# Reading a nanobody interface on the toxin RelE

A phenylalanine on a helix of the bacterial addiction module toxin RelE was the landmark of this site, with side chains from both CDR1 and CDR2 of the starting nanobody resting against it. Every structure and binding effect described here was predicted by computation, and none was measured.

Target sequence: MRLRWTTPALRDFEELGDDIARENPAAAARVVTNMFDRTELLAKHPHVGRPGRVPGTRELVVTGTPYIIPYRVCGDVVQILAVLHGSRRWRDSFK

Starting nanobody (VHH): EVQLVESGGGLVQPGRSLTLSCAASGFTVETSVMGWYRQAPGKQRELVALIKDRLTIYADSVKGRFTISRDNAKNSIYLQMNSLRPEDTALYYCAKVKKDGNNKKLALKHYWGQGTQVTVSS

Co-folded model of the target and the binder:
Amino acid sequence: MRLRWTTPALRDFEELGDDIARENPAAAARVVTNMFDRTELLAKHPHVGRPGRVPGTRELVVTGTPYIIPYRVCGDVVQILAVLHGSRRWRDSFK
Amino acid sequence: EVQLVESGGGLVQPGRSLTLSCAASGFTVETSVMGWYRQAPGKQRELVALIKDRLTIYADSVKGRFTISRDNAKNSIYLQMNSLRPEDTALYYCAKVKKDGNNKKLALKHYWGQGTQVTVSS
């Protein structure tokens, strides 16, 4: 399957990476690289995430980080919807 | 075999621009996490910029002045460095970055080029 990042998800991830890089550039590289590795798993195993709070979505917990990745399977595309910190309230929708 | 060859370094005056290039072989940059790092004398190697797909991340000290980019057809990445300052003087390395095996501590494996020297001096 193909993996696609939505514009909001890219913004979320860029903000996260820049914030970490400000304080600890080495940590930013670690988090970013591991998050890409985890999301590439979704292309091979799109149903590995848990059912999401938003109907029609699933959620990937990124082991070793506090981050959760809501995503949706649309045909042959896995669509990354957001990158959220696990302690924050969820969005009501991802459109 | 992973190979990374940097070029484009040199001696420039403050306020000027340089473009660094990194030609990669043995893997595809399009599907990789790639970055530019630098090491000034007596300091540790530090991240300058990282690119994967449409995502770019910059160290705070270079954000707004440097731009990382990728040319998939040439299997290359670039670093456009504008408004150069003396503190940007360093050996600049191209890197491929990947997760280090089964390590759950988010450890990384880096593949490094030999580096290209950038010297910013008045």

That landmark was target Phe36. Residues are numbered sequentially along each chain, not by an antibody scheme. Each design made one change to the nanobody and was compared with the running best, initially the starting sequence.

## Around the target's helical face

The first design carried p.Ile57Gln in CDR2, where isoleucine lay against target Gly17 and Val32. It was computed to be neutral and was not kept. Glutamine hydrogen-bonded to target Asp18 and the Gly17 backbone but left Val32, so new polar contacts may have offset lost packing.

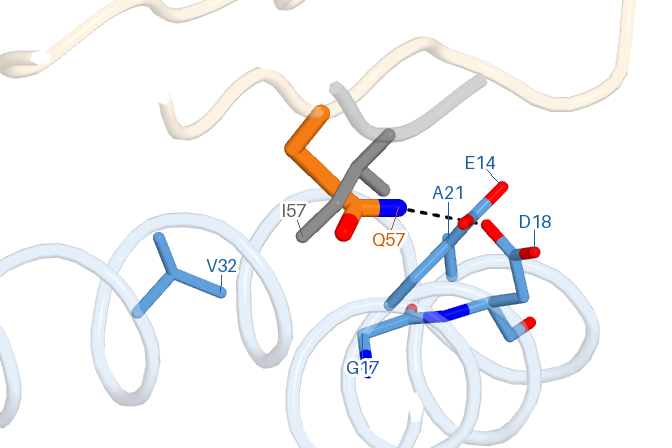
The p.Ile57Gln change, with the old side chain gray, the new one orange, and target residues including Gly17, Asp18 and Val32 blue. In every panel, a dashed line is a polar contact in that particular model; the text goes by what most predictions agree on, which may be fewer bonds.

In CDR3, p.Lys105Asp reversed the charge of a lysine with no steady partner on the target. The result was a predicted loss. The complex could not be modelled reliably, and the contacts did not explain why.

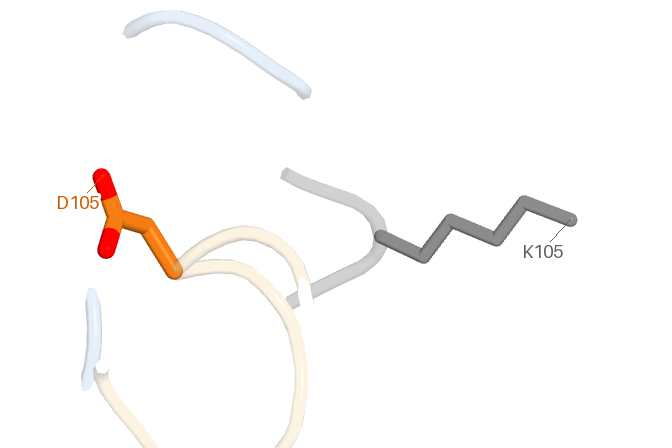
The p.Lys105Asp variant laid onto the earlier pose, with no target residue close enough to draw.

Binder Leu50, in CDR2, touched target Val32, and p.Leu50Trp enlarged it. This design was inferior by the score and had no dependable placement. The indole ring may have been too bulky for the space against the helix.

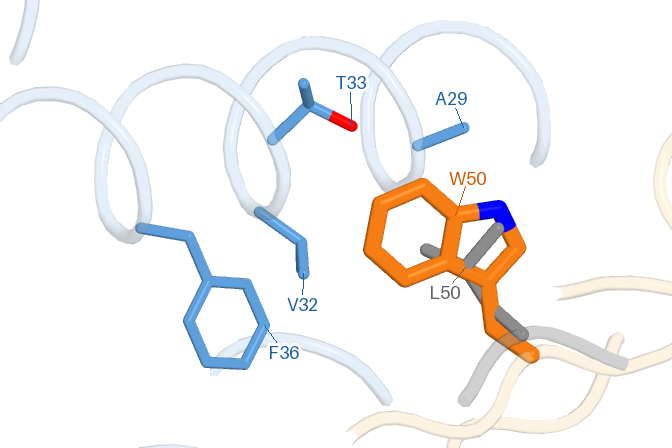
The p.Leu50Trp change beside target Ala29, Val32, Thr33 and Phe36.

Next came p.Val97Glu, at a CDR3 valine resting on target Thr33. It was computed to be unfavorable, and the binding geometry became uncertain. Partly burying a carboxylate without a compensating charge was a plausible cost.

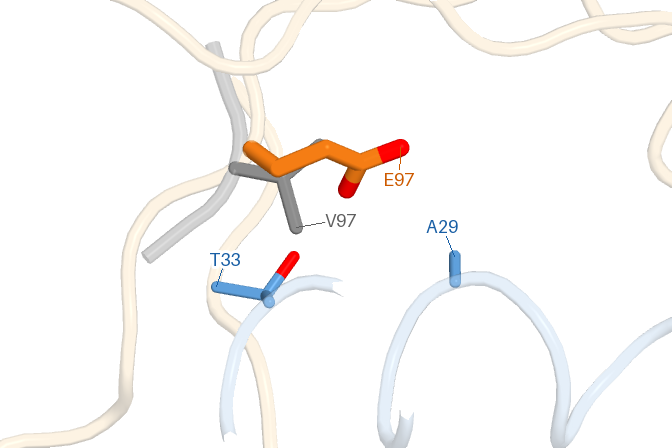
The p.Val97Glu change near target Ala29 and Thr33.

In CDR1, p.Thr31Gly removed a side chain that only grazed target Glu40. A predicted loss followed, with no trustworthy model of the complex. So little contact was at stake that added loop flexibility seemed the likelier cause.

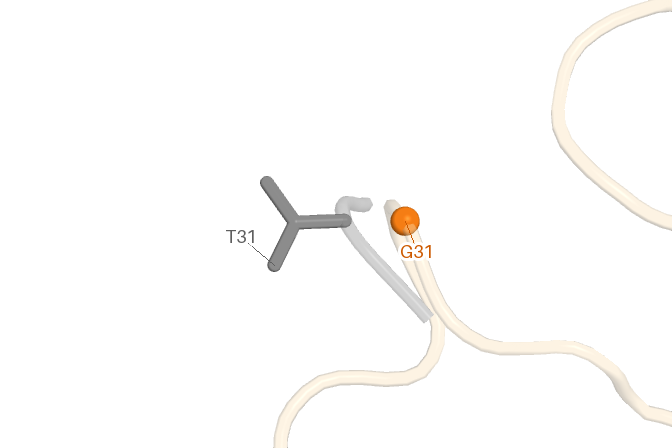
The p.Thr31Gly change, with no target residue near enough to show.

The change p.Leu108Asp replaced a CDR3 leucine lying across target Ala29, Arg30 and Thr33. By the score it was inferior, and its docking was unresolved. Despite the nearby arginine, a short, charged aspartate probably could not replace leucine's nonpolar surface.

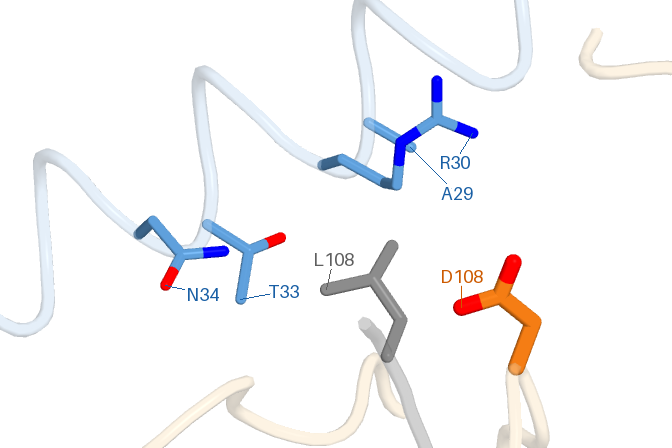
The p.Leu108Asp variant laid onto the earlier pose, beside target Ala29, Arg30, Thr33 and Asn34.

Binder Val33, in CDR1, met target Phe36, and p.Val33Thr exchanged one of its methyl groups for a hydroxyl. This was computed to be unfavorable, leaving no reliable pose. Since the two side chains have nearly the same shape, polarity beside the aromatic ring was the likely problem.

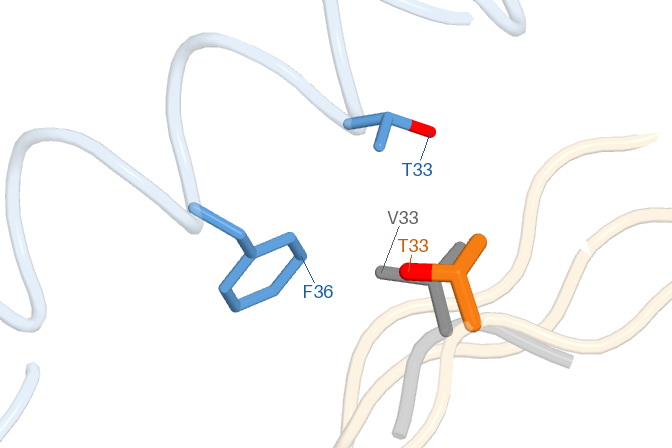
The p.Val33Thr change facing target Thr33 and Phe36.

With p.Leu106Ile, an isomer replaced the CDR3 leucine that touched target Arg30, Asn34, Gly64 and Thr65. The design was about level by the score, so leucine stayed. Isoleucine held Arg30 and Asn34 but not the two loop residues, suggesting some tolerance for different hydrophobic shapes.

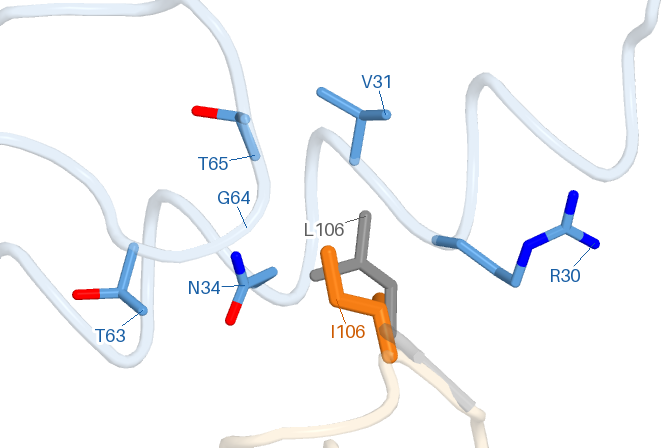
The p.Leu106Ile change among target Arg30, Asn34, Gly64 and Thr65.

Back in CDR2, p.Leu55Arg altered a leucine nestled against target Leu10, Phe13 and Phe36. The predicted loss was large, and no convincing complex emerged. This hydrophobic patch presumably offered little to repay stripping water from a charged guanidinium group.

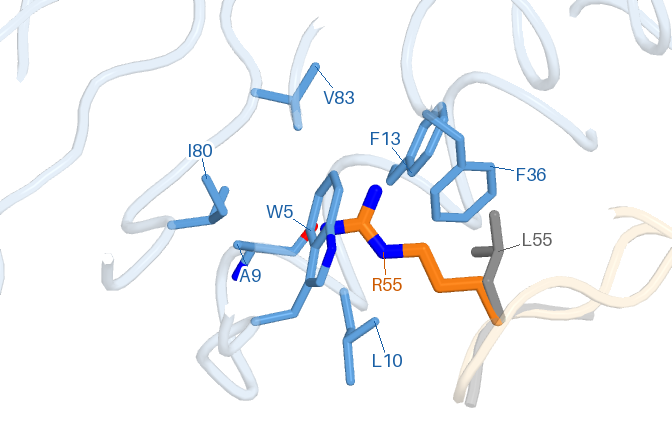
The p.Leu55Arg variant laid onto the earlier pose, with target residues including Trp5, Leu10, Phe13 and Phe36.

Further along CDR2, p.Tyr58Trp enlarged a tyrosine that brushed target Asp18 and Ala21. It proved inferior by the score. The nanobody's position became uncertain, and those faint original contacts gave no clear explanation.

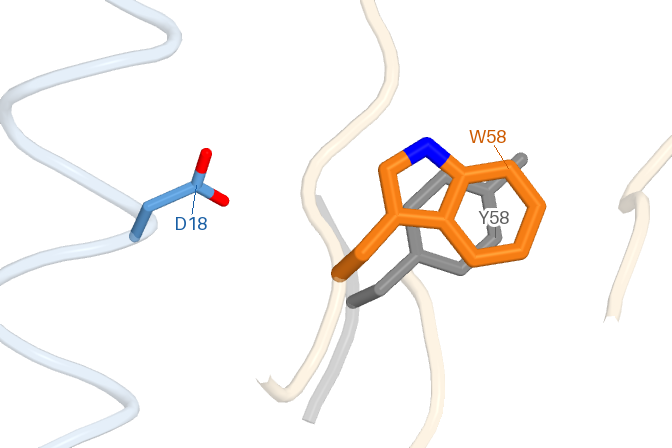
The p.Tyr58Trp change near target Asp18.

## CDR3 and the surface around target Asn34

The change p.Val97Ile added a carbon to the valine on target Thr33. There was no clear predicted gain or loss, and the starting sequence remained the running best. Isoleucine touched the same threonine, consistent with a position that accepted extra nonpolar bulk more readily than charge.

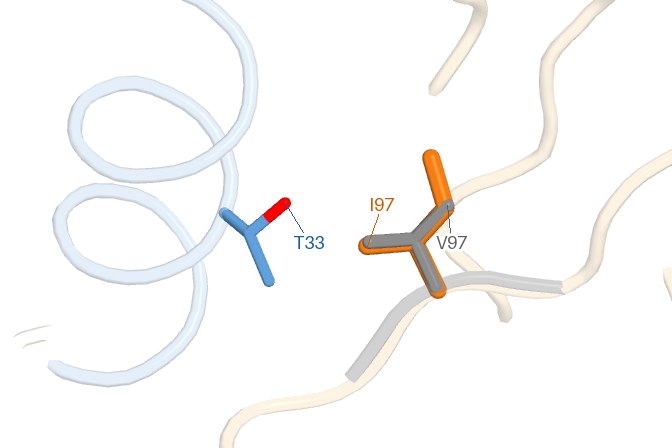
The p.Val97Ile change against target Thr33.

Binder Lys99 formed a salt bridge with target Asp37 while sitting near the positive charge of target Arg38. Shortening it through p.Lys99Ser brought a large predicted gain, and this design became the running best.

Serine packed against target Asn34 and Asp37, hydrogen-bonding to the former and, through a backbone contact, to the latter. Binder Asn103 also gained a hydrogen bond to target Arg38. Relief of charge repulsion and a closer fit probably outweighed the lost salt bridge. Contacts shifted in CDR2 as well: binder Leu55 traded target Phe36 for Val32, and binder Lys52 lost its salt bridge to target Glu40.

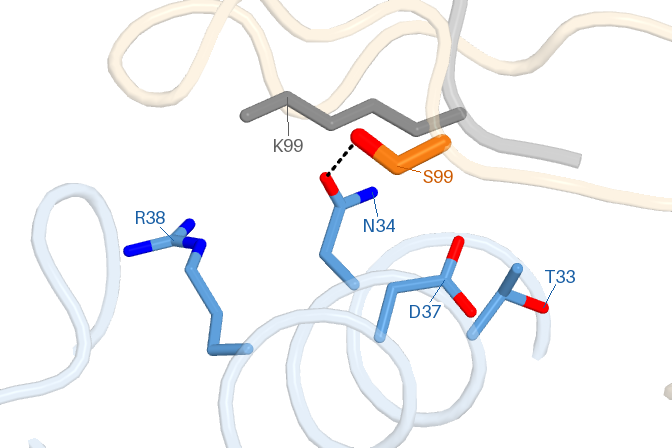
The p.Lys99Ser change beside target Thr33, Asn34, Asp37 and Arg38.

On that background, p.Leu106Asn replaced a leucine that contacted target Asn34, Gly64 and Thr65 and made a backbone hydrogen bond to Asn34. It was computed to be strongly unfavorable. Asparagine retained only the Asn34 contacts, and binder Asn103 lost its hold on target Arg38 and Thr63. Isoleucine had earlier given up Gly64 and Thr65 without penalty, so reduced hydrophobicity seemed a better explanation than losing those two contacts.

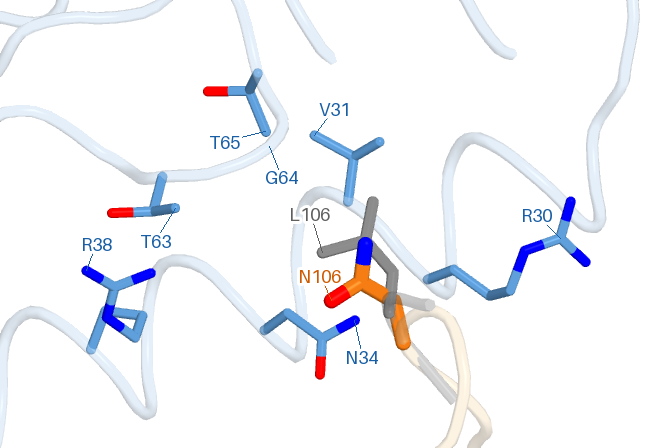
The p.Leu106Asn change among target Asn34, Arg38, Thr63, Gly64 and Thr65.

## CDR2 and the aromatic patch

In the running best, binder Leu55 lay against target Phe13, Glu14 and Val32. The p.Leu55His design was far inferior by the score and could not be placed with confidence. As with arginine, a more polar side chain apparently suited this largely nonpolar surface poorly.

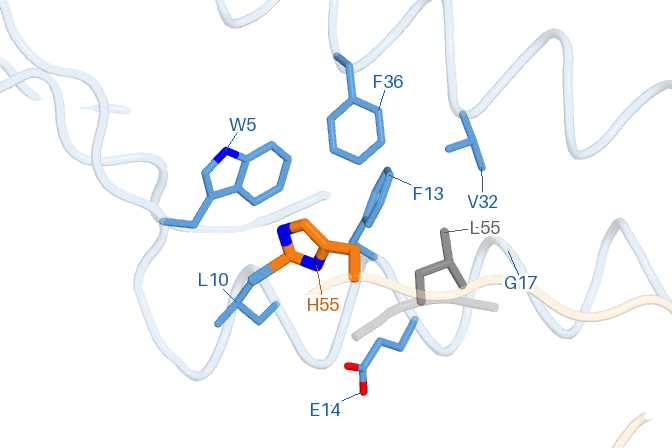
The p.Leu55His change near target Phe13, Glu14, Val32 and Phe36.

Then p.Lys52Val shortened a lysine that packed against target Phe36. This was computed to be favorable and was carried forward with Ser99. Valine reached both Phe13 and Phe36 of the target, and binder Val33 regained its contact with Phe36. With the lysine's salt bridge already gone, a compact hydrophobe probably matched the rings better than an unpaired charge.

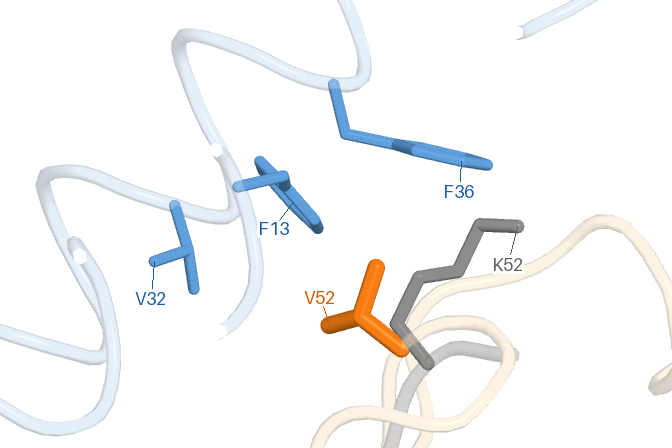
The p.Lys52Val change facing target Phe13, Val32 and Phe36.

Next door, p.Asp53Leu replaced an aspartate that scarcely reached target Leu10. The design was superior by the score and became the running best. Leucine packed against target Trp5, Leu10, Phe13 and Phe36, while binder Arg54 picked up Leu10. Covering more of this hydrophobic cluster, and removing a carboxylate from its edge, likely accounted for the predicted gain.

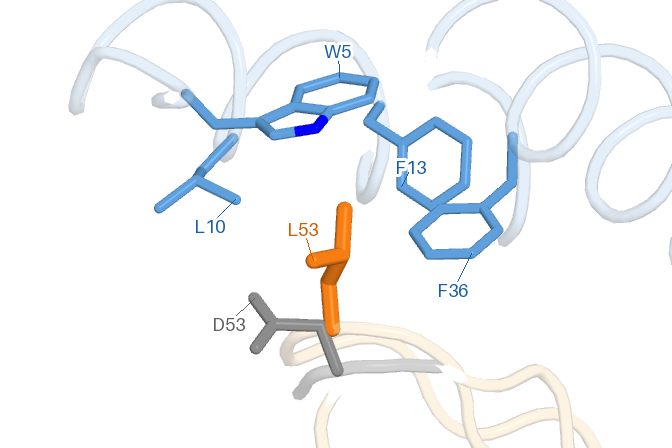
The p.Asp53Leu change beside target Trp5, Leu10, Phe13 and Phe36.

## The rim at CDR3 and CDR1

The change p.Lys105Pro put a rigid residue where lysine now skimmed target Arg30. It was computed to make little difference and was not retained. Proline only brushed target Gly64, and binder Ser99 switched a hydrogen bond from target Asn34 to Asp37. A positive charge thus appeared dispensable here, at least on this background.

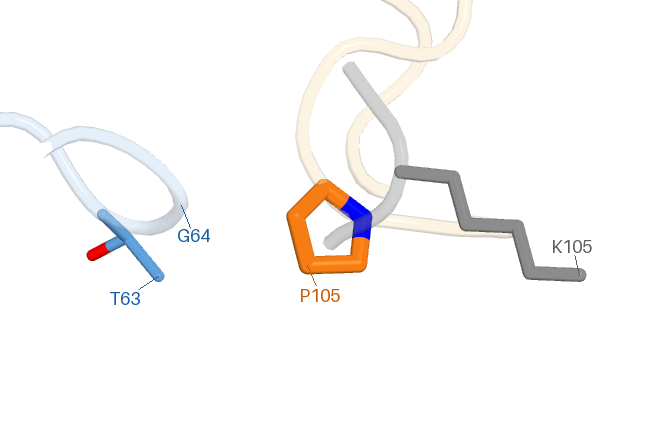
The p.Lys105Pro change near target Thr63 and Gly64.

Binder Thr31 made glancing contact with target Phe36 and Glu40, and p.Thr31Ile made it larger and nonpolar. The design roughly tied with the running best, which stayed in place. Isoleucine merely grazed Phe36, probably burying too little surface to matter.

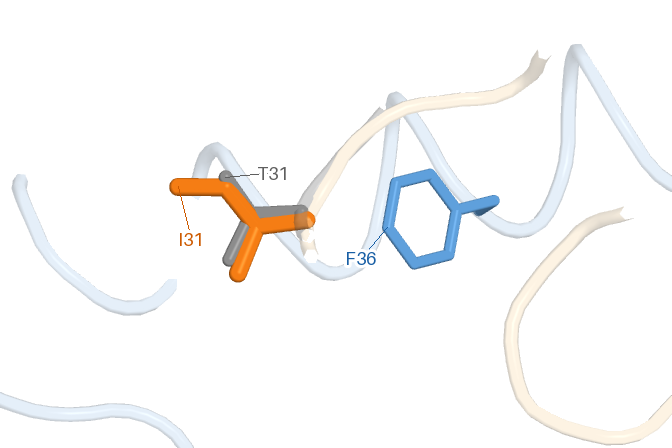
The p.Thr31Ile change near target Phe36.

At the same lightly engaged threonine, p.Thr31Val swapped the hydroxyl for a methyl group. The computed effect was neutral, so threonine remained. Valine kept the faint contacts with target Phe36 and Glu40. Threonine, isoleucine and valine are all beta-branched, and may have supported the loop in a way glycine could not.

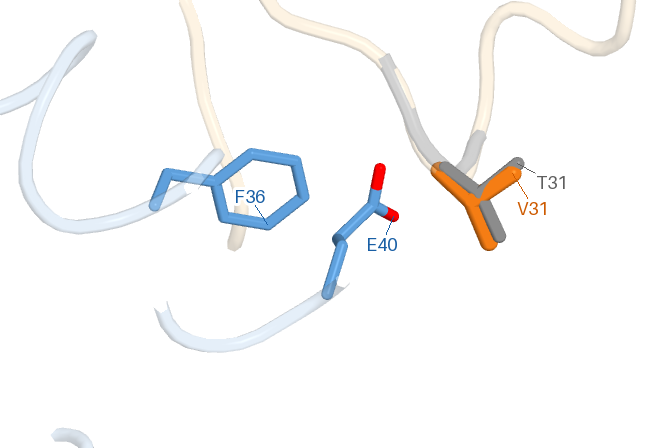
The p.Thr31Val change beside target Phe36 and Glu40.

## The whole interface

The best design overall combined p.Lys52Val, p.Asp53Leu and p.Lys99Ser. It was far superior to the start by the score, and its interface was predicted with confidence.

Final nanobody: EVQLVESGGGLVQPGRSLTLSCAASGFTVETSVMGWYRQAPGKQRELVALIVLRLTIYADSVKGRFTISRDNAKNSIYLQMNSLRPEDTALYYCAKVKSDGNNKKLALKHYWGQGTQVTVSS

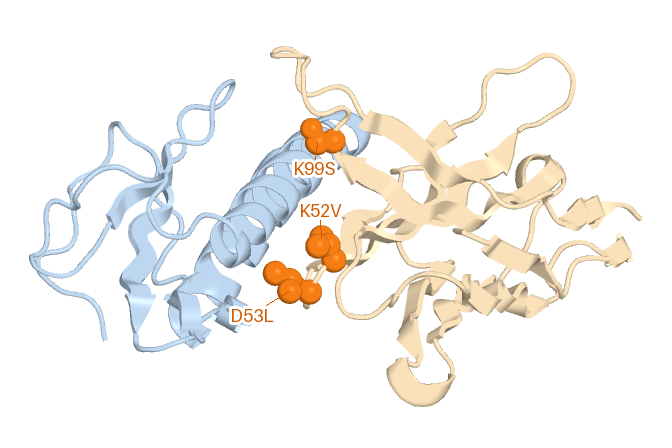
The final complex, with the target pale blue, the binder pale orange, and side chains that differ from the start as orange spheres.

On this face of RelE, the predictions favored aliphatic side chains over the patch formed by target Trp5, Leu10, Phe13, Val32 and Phe36. Binder Val33, Val52, Leu53 and Leu55 supplied them, bordered by a salt bridge from binder Arg54 to target Glu14. In CDR3, they favored a small hydrogen-bonding residue at position 99, facing target Asn34 and Asp37, with nonpolar side chains at binder positions 97, 106 and 108.

The predictions disfavored charged or polar replacements at binder positions 33, 55, 97, 106 and 108, along with tryptophan at 50 or 58, glycine at 31 and aspartate at 105. Positions 31, 57 and 105 tolerated the other changes tried, but none brought a predicted gain.